# Reshaping a minibinder, swap by swap

The target is a polymerase nucleotidyl transferase domain-containing protein from Archaeoglobales.

Target sequence: MSFDVFIETAREERKYFENYRHYAKIIKKLAKKMLEDAEVYVFGSVVEGRHTPANDIDILIVSKHVPKRNEDRAKIVGQILKDIDVFAPFEIHLATPELFEIYRKFAKKMEKV

Starting binder: SSNATPSEREAARMLYFELRDKRKAFAKAREAGSPEAGRLLQEVLRLLGEILKFASKASGEDIEEFIELVAPVFRN

Predicted structure:
């Protein structure tokens, strides 16, 4: 009955990939509500031009105040996704400035939001 | 733009996302050369078949678009 729902969902997912910069800006605003010093970057296949629907959109959130406990980090990521779409294809990573420097050294390409 | 009830819409979206999860798992297993890749491909194809059972009244153009949107993971 609802094949329209399947294709609508697929089109919505494609729109996230096509408009990832727009959504990255929204993620930055949401992150700053929880981590005032947050800076946000996009990296991975989407910025490297290696597109495939099986990939995620990789988002890095950098803050001095990233919690050390995994459960507390998951709460931050979960809240951001809940405010957009819990099924959106973003993979959100939290990093302290120290870990960010490691990402910068080994990442092929990063886009600052 | 569907006349589906809210519960029908939720069920359809959950099936779509189950397909997405298996597509991602298959792609990762294939890239890694994992022995799981064959099993995951069969699960992807099973889920796709379940979705396509709902396509009996869909246009051929919509079916082709859907396959094009989800199929790149199958191309080797």
């Amino acid at each position: 009955m609802s094949f329209d729902v399947f294709i609508e969902t697929a089109r919505e997912e494609r729109k996230y990939f096509e408009n990832y910069r727009h959504y990255a800006k929204i993620i930055k605003k949401l992150a700053k509500k929880m981590l005032e010093d947050a800076e946000v970057y996009v990296f991975g296949s989407v910025v490297e031009g290696r597109h495939t629907p099986a990939n995620d959109i990789d988002i890095l959130i950098v803050s001095k105040h990233v919690p050390k406990r995994n459960e507390d980090r998951a709460k931050i990521v979960g809240q951001i996704l809940k405010d957009i779409d819990v099924f959106a294809p973003f993979e959100i990573h939290l990093a302290t400035p120290e870990l960010f420097e490691i990402y910068r050294k080994f990442a092929k390409k990063m886009e600052k939001v | 733009s569907s006349n589906a009830t809210p519960s029908e819409r939720e069920a359809a979206r959950m099936l779509y996302f189950e397909l997405r999860d298996k597509r991602k798992a298959f792609a990762k297993a294939r890239e890694a050369g994992s022995p799981e890749a064959g099993r995951l491909l069969q699960e992807v194809l099973r889920l796709l078949g379940e979705i396509l059972k709902f396509a009996s009244k869909a246009s051929g153009e919509d079916i082709e678009e859907f396959i094009e949107l989800v199929a790149p993971v199958f191309r080797n």

All structures and binding outcomes here are computational estimates, and none has been measured.

## Trial 1

The binder's first helix gets E to D at position 8 and Y to R at position 16, and its third gets F to L at position 66. E8 grazes target M1, Y16 lies against target T9, A10 and E13, and F66 meets target F3, F6, I7 and A10.

In the prediction, these swaps seem to hurt binding badly. No reliable pose emerges, perhaps because two rings covering the target's helix are gone.

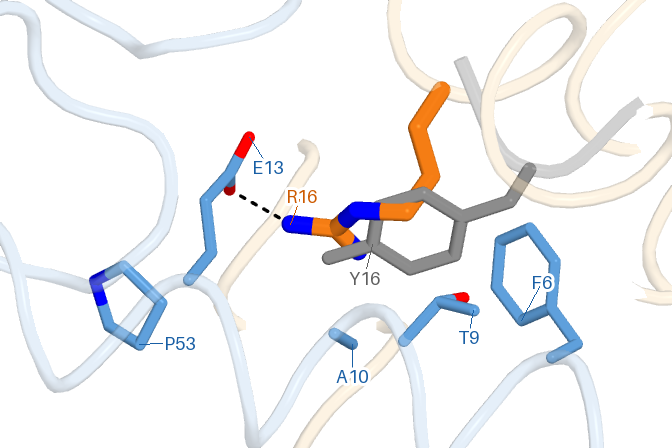
Y to R at position 16, old side chain gray and new orange, with target F6, T9, A10 and E13 in blue. Here and below, any dashes link polar atoms that lie close in one sampled model; the text goes by what most predictions agree on, which may be fewer bonds.

## Trial 2

Next come A to L at position 12, which touches target V5 and F6, and P to F at position 72, which touches target P53.

The result is a looser predicted binder than the current lead, still the starting design. L12 adds target S2, and F72 leaves P53 for target R14, F17 and E18. Binder Y16 loses a hydrogen bond and D62 a salt bridge, so the added bulk may shift the fit.

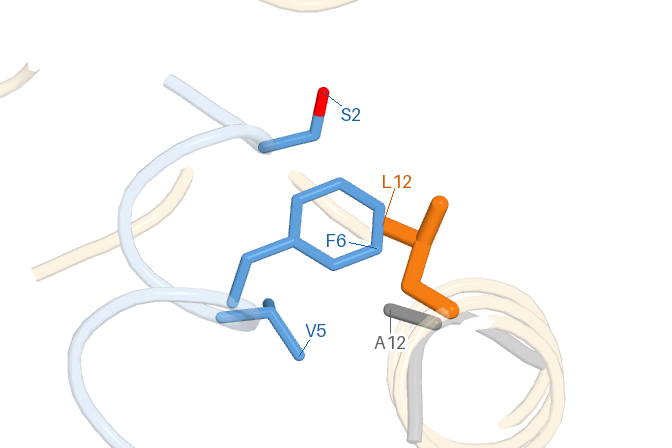
A to L at position 12, beside target S2, V5 and F6.

## Trial 3

The swaps are M to Y at position 14, R to F at position 20 and, in the second helix, F to I at position 54. M14 touches target F87, and F54 target F6. R20 forms a salt bridge with target E13 and hydrogen-bonds to F87's backbone.

The modelled hold is much looser, with no dependable pose. One possible cause is that phenylalanine can make neither of arginine's polar contacts.

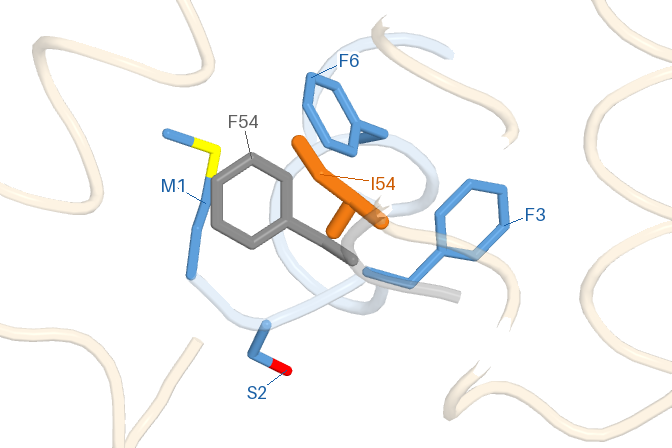
F to I at position 54, near target M1, F3 and F6.

## Trial 4

This trial combines A to D at position 4, R to V at position 23 and L to W at position 69. In the opening loop, A4 brushes target M1 and V5. First-helix R23 skims target P53 and A54, and third-helix L69 meets target A10, R11 and R14.

Introduce these and predicted binding improves greatly, making this the current lead. Binder D4 hydrogen-bonds to target M1 and S2, and V23 settles against P53 and A54. W69 spans target A10, E13, R14, F17 and loop residues H51 to P53, a surface that plausibly suits its broad ring. Binder Y16 loses its hydrogen bond, but all three swaps gain contacts, so none takes sole credit.

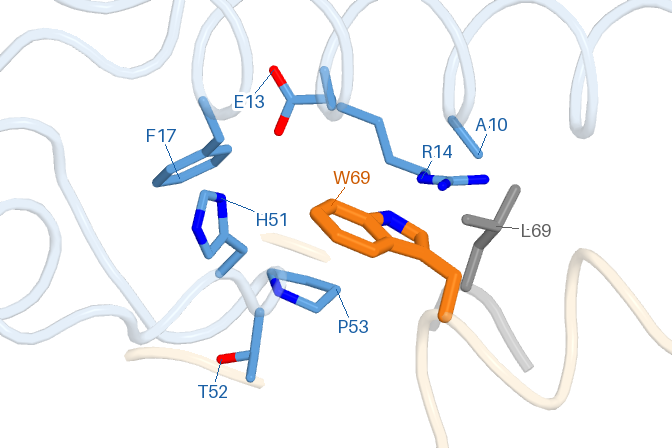
L to W at position 69, with target R14, F17, H51, T52 and P53.

## Trial 5

Now come R to L at position 13, Y to F at position 16 and F to Y at position 66. R13 pairs with target E12, while both rings rest on the target's helix around A10.

Predicted affinity weakens sharply, and the pose is uncertain. The lost charge pair or either hydroxyl change could be responsible.

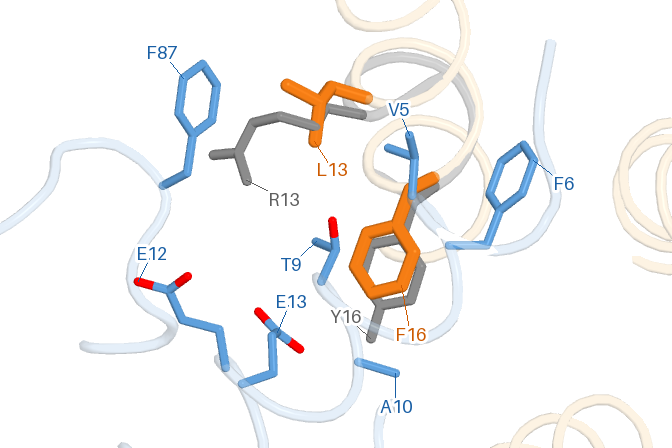
Y to F at position 16 and R to L at position 13, near target T9, E12 and E13.

## Trial 6

A to M at position 58 alters a loop residue touching target F3. W to I at position 69 replaces the ring reaching target H51 to P53.

The variant is expected to bind far less strongly than the current lead, and has no trustworthy pose. Isoleucine probably cannot cover the surface that tryptophan does.

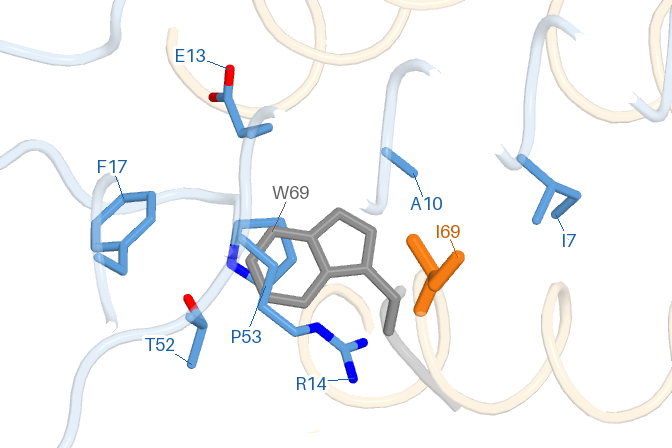
W to I at position 69, with target R14, F17, T52 and P53.

## Trial 7

Here we have R to K at position 9, R to F at position 20 and A to Q at position 58. On the target, R9 contacts V5 and E8, R20 links E13 and F87, and A58 touches F3.

The combination appears very damaging to predicted binding. K9 keeps only V5, F20 moves to target P53, and Q58 finds no steady partner. Losing the salt bridges to E8 and E13 is a likely cost.

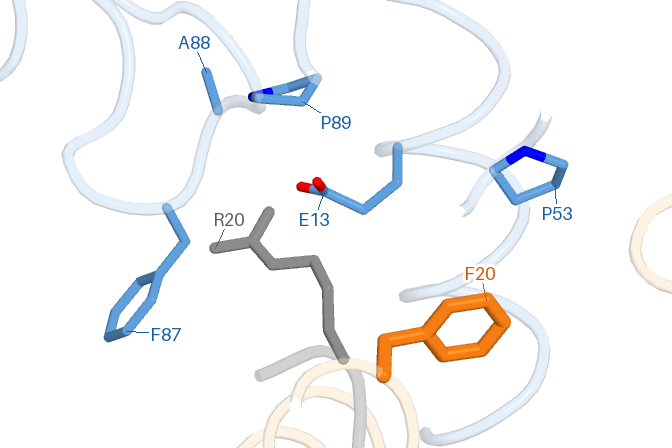
R to F at position 20, among target E13, P53 and F87.

## Trial 8

The first helix takes R to N at position 13, F to S at position 17 and K to Y at position 24. R13 and K24 pair with target E12 and D56 respectively, and binder F17 leans on target T9 and F87.

This binder is computed to be far looser than the current lead. No clear pose forms, plausibly because complementary charges and a hydrophobic contact vanish together.

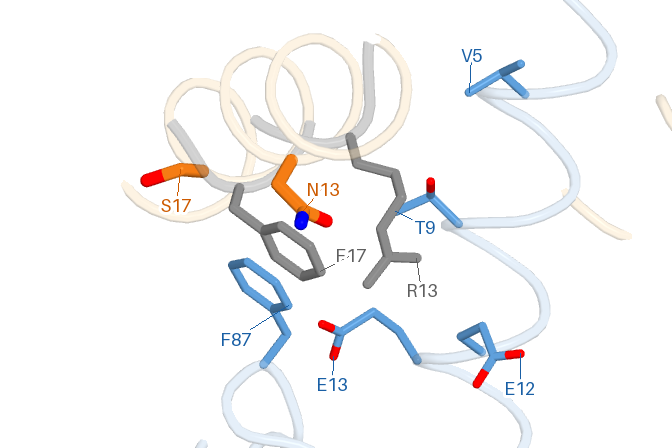
R to N at position 13 and F to S at position 17, near target T9, E12 and F87.

## Trial 9

R to K at position 20 changes the partner of target E13 and F87. D to I at position 62 replaces a third-helix acid that pairs with target R11 but sits near the like-charged target D4.

The predicted grip loosens greatly, leaving no reliable pose. Lysine may lack arginine's hydrogen-bonding reach, or the bridge to R11 may be missed.

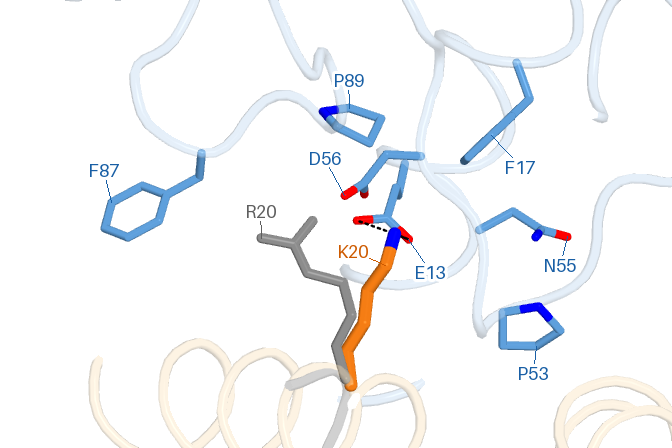
R to K at position 20, with target E13, D56 and F87.

## Trial 10

The swaps are A to Y at position 55, D to N at position 62 and F to Y at position 66. Loop residue A55 touches target F3, D62 pairs with target R11, and F66 covers target F3, F6, I7 and A10.

Together they bring a decline in predicted binding. Y55 stays on F3, N62 touches F3 and I7 and hydrogen-bonds to R11, and Y66 keeps only F6. Its hydroxyl may fit poorly in this greasy patch.

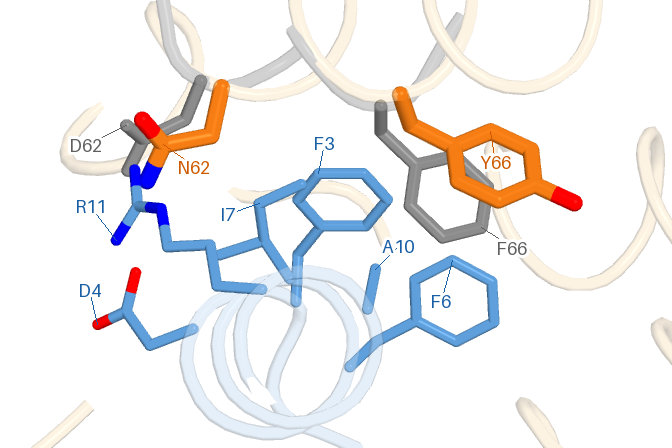
F to Y at position 66 and D to N at position 62, with target F3, F6, I7 and R11.

## Trial 11

This trial makes S to Y at position 2, R to Y at position 9 and F to V at position 17. Binder S2 has no steady contact, R9 meets target V5 and E8, and binder F17 meets target T9 and F87.

Computed affinity drops steeply. Y2 remains unengaged, Y9 keeps only V5, and V17 only F87. The lost salt bridge and reduced packing may both contribute.

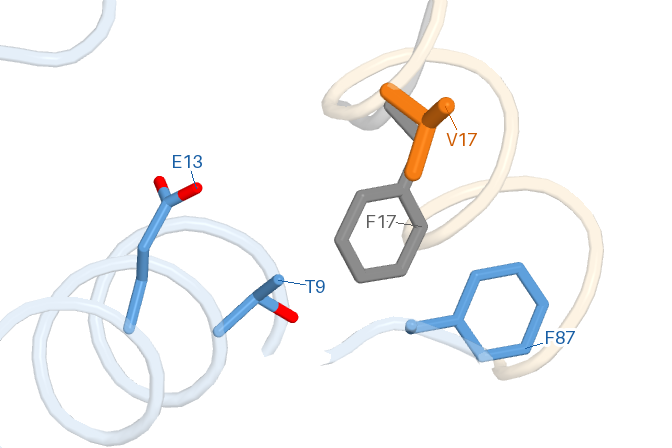
F to V at position 17, beside target T9, E13 and F87.

## Trial 12

Y to P at position 16 and R to H at position 20 replace first-helix residues that both contact target E13.

This variant is predicted to bind much less strongly than the current lead, with no convincing pose. Proline probably disrupts the helix, and the shorter, mostly neutral histidine is unlikely to preserve the salt bridge.

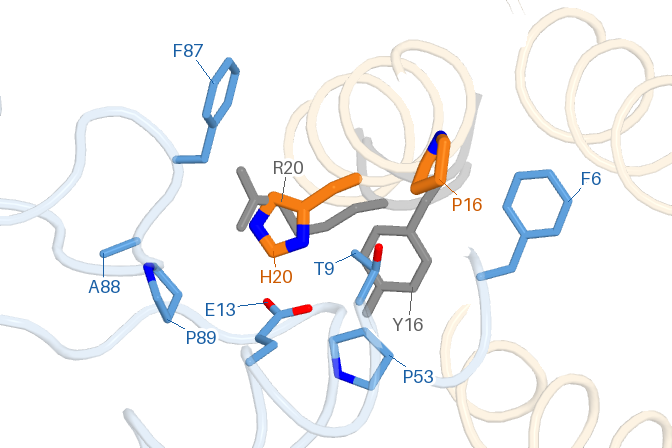
R to H at position 20 and Y to P at position 16, near target T9, E13 and F87.

## Trial 13

The second helix gets L to K at position 41 and K to S at position 53. Neither old residue consistently touches the target.

The pair seems to help predicted binding, and both swaps join the current lead. Neither new residue makes a steady contact, so the interface does not explain the gain.

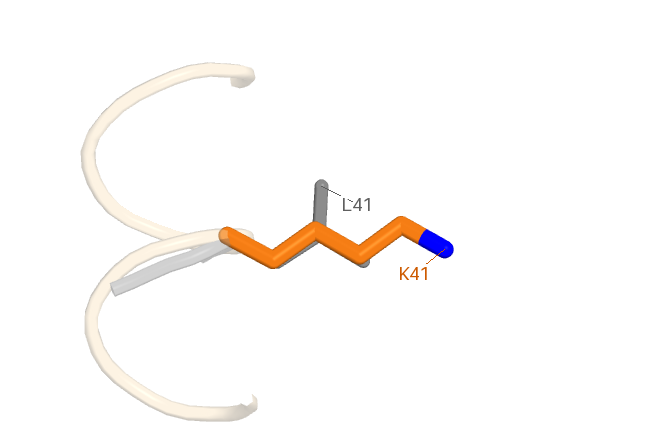
L to K at position 41, with no target residue close enough to draw.

## Trial 14

Each helix gets a swap: A to V at position 27, F to H at position 54 and E to D at position 65. A27 grazes target A54, and F54 touches target M1 and F6. E65 touches target I7 and pairs with target R11 and R14.

The resulting binder is modelled as tighter and becomes the current lead. V27 rests against A54, H54 keeps M1, and D65 retains the R11 bridge while making a backbone hydrogen bond with R14. Binder Y16 also picks up target F6. Snugger packing may help, though no swap is tested alone.

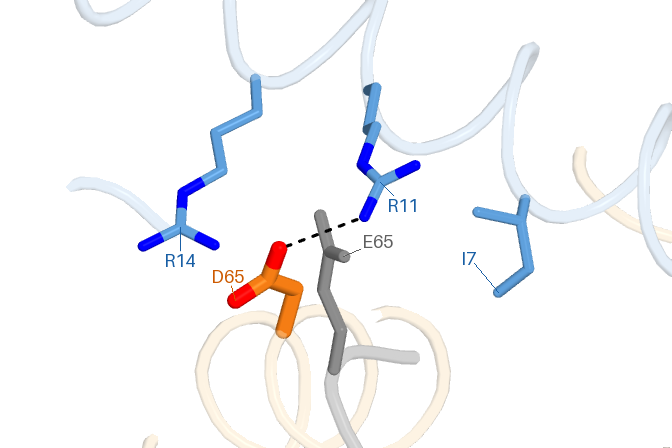
E to D at position 65, with target I7, R11 and R14.

## Trial 15

The swaps are R to N at position 13 and V to K at position 23. R13 now only skims target V5, T9, E12 and F87, while V23 sits against target P53 and A54.

The expected hold is far looser, with no dependable pose. That small nonpolar patch may not welcome a long, charged lysine.

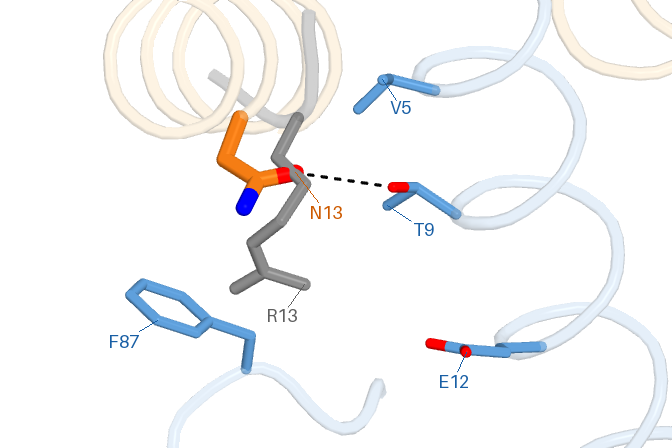
R to N at position 13, near target V5, T9, E12 and F87.

## Trial 16

This trial brings H to D at position 54, S to D at position 56 and W to L at position 69. H54 touches target M1, loop residue S56 has no steady partner, and W69 covers target R14, F17 and H51 to P53.

Make these swaps and predicted binding falls a long way. D54 keeps M1 and D56 stays unengaged, but L69 touches only target F6. Binder V23 and V27 both lose target A54, suggesting that tryptophan helps seat the binder against that loop.

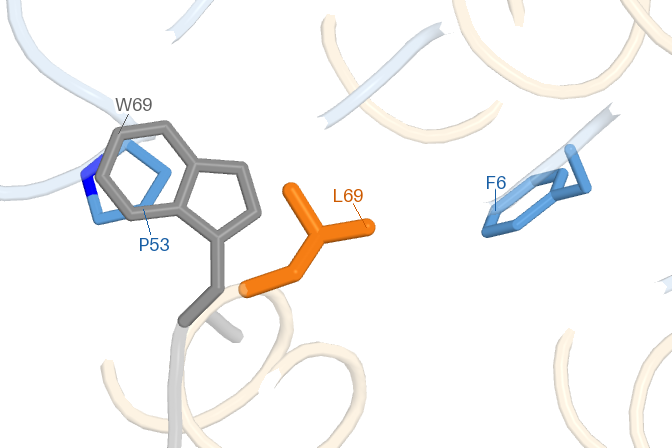
W to L at position 69, with the old binder laid onto the new pose, near target F6 and P53.

## What the predictions favor

The best design comes from trial 14 and carries the swaps of trials 4, 13 and 14. Its interface is confidently modelled, and its predicted binding is far better than the starting design's.

Final binder: SSNDTPSEREAARMLYFELRDKVKAFVKAREAGSPEAGRLKQEVLRLLGEILSHASKASGEDIEDFIEWVAPVFRN

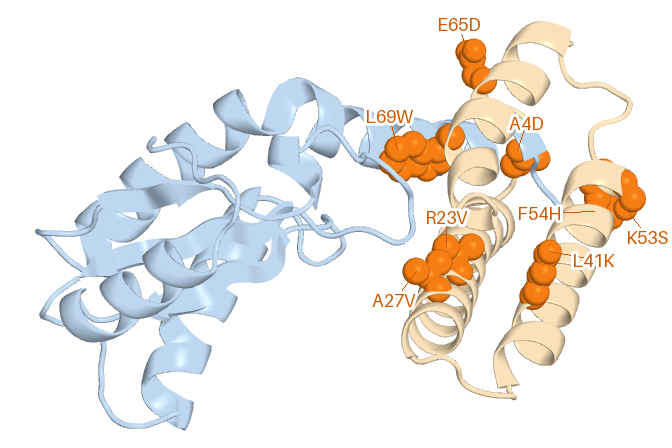
The final complex, target pale blue and binder pale orange, with side chains that differ from the start as orange spheres.

Because swaps always come in groups, preferences at single positions are inferences. The predictions favor an aromatic core of binder Y16, F17 and F66 against target F6, I7, T9 and F87, with small A55 and A58 beside target F3. Along the target's H51 to A54 loop, they favor a broad tryptophan at binder position 69 and compact valines at 23 and 27.

Around that packing, they favor matched polar partners: binder R20 for target E13 and the F87 backbone, K24 for target D56, acids at 62 and 65 for target R11, and binder D4 for target S2. They argue against replacing R20, even with lysine, shrinking the rings at 16, 17, 66 or 69, adding a hydroxyl at 66, or putting proline in the middle of the first helix.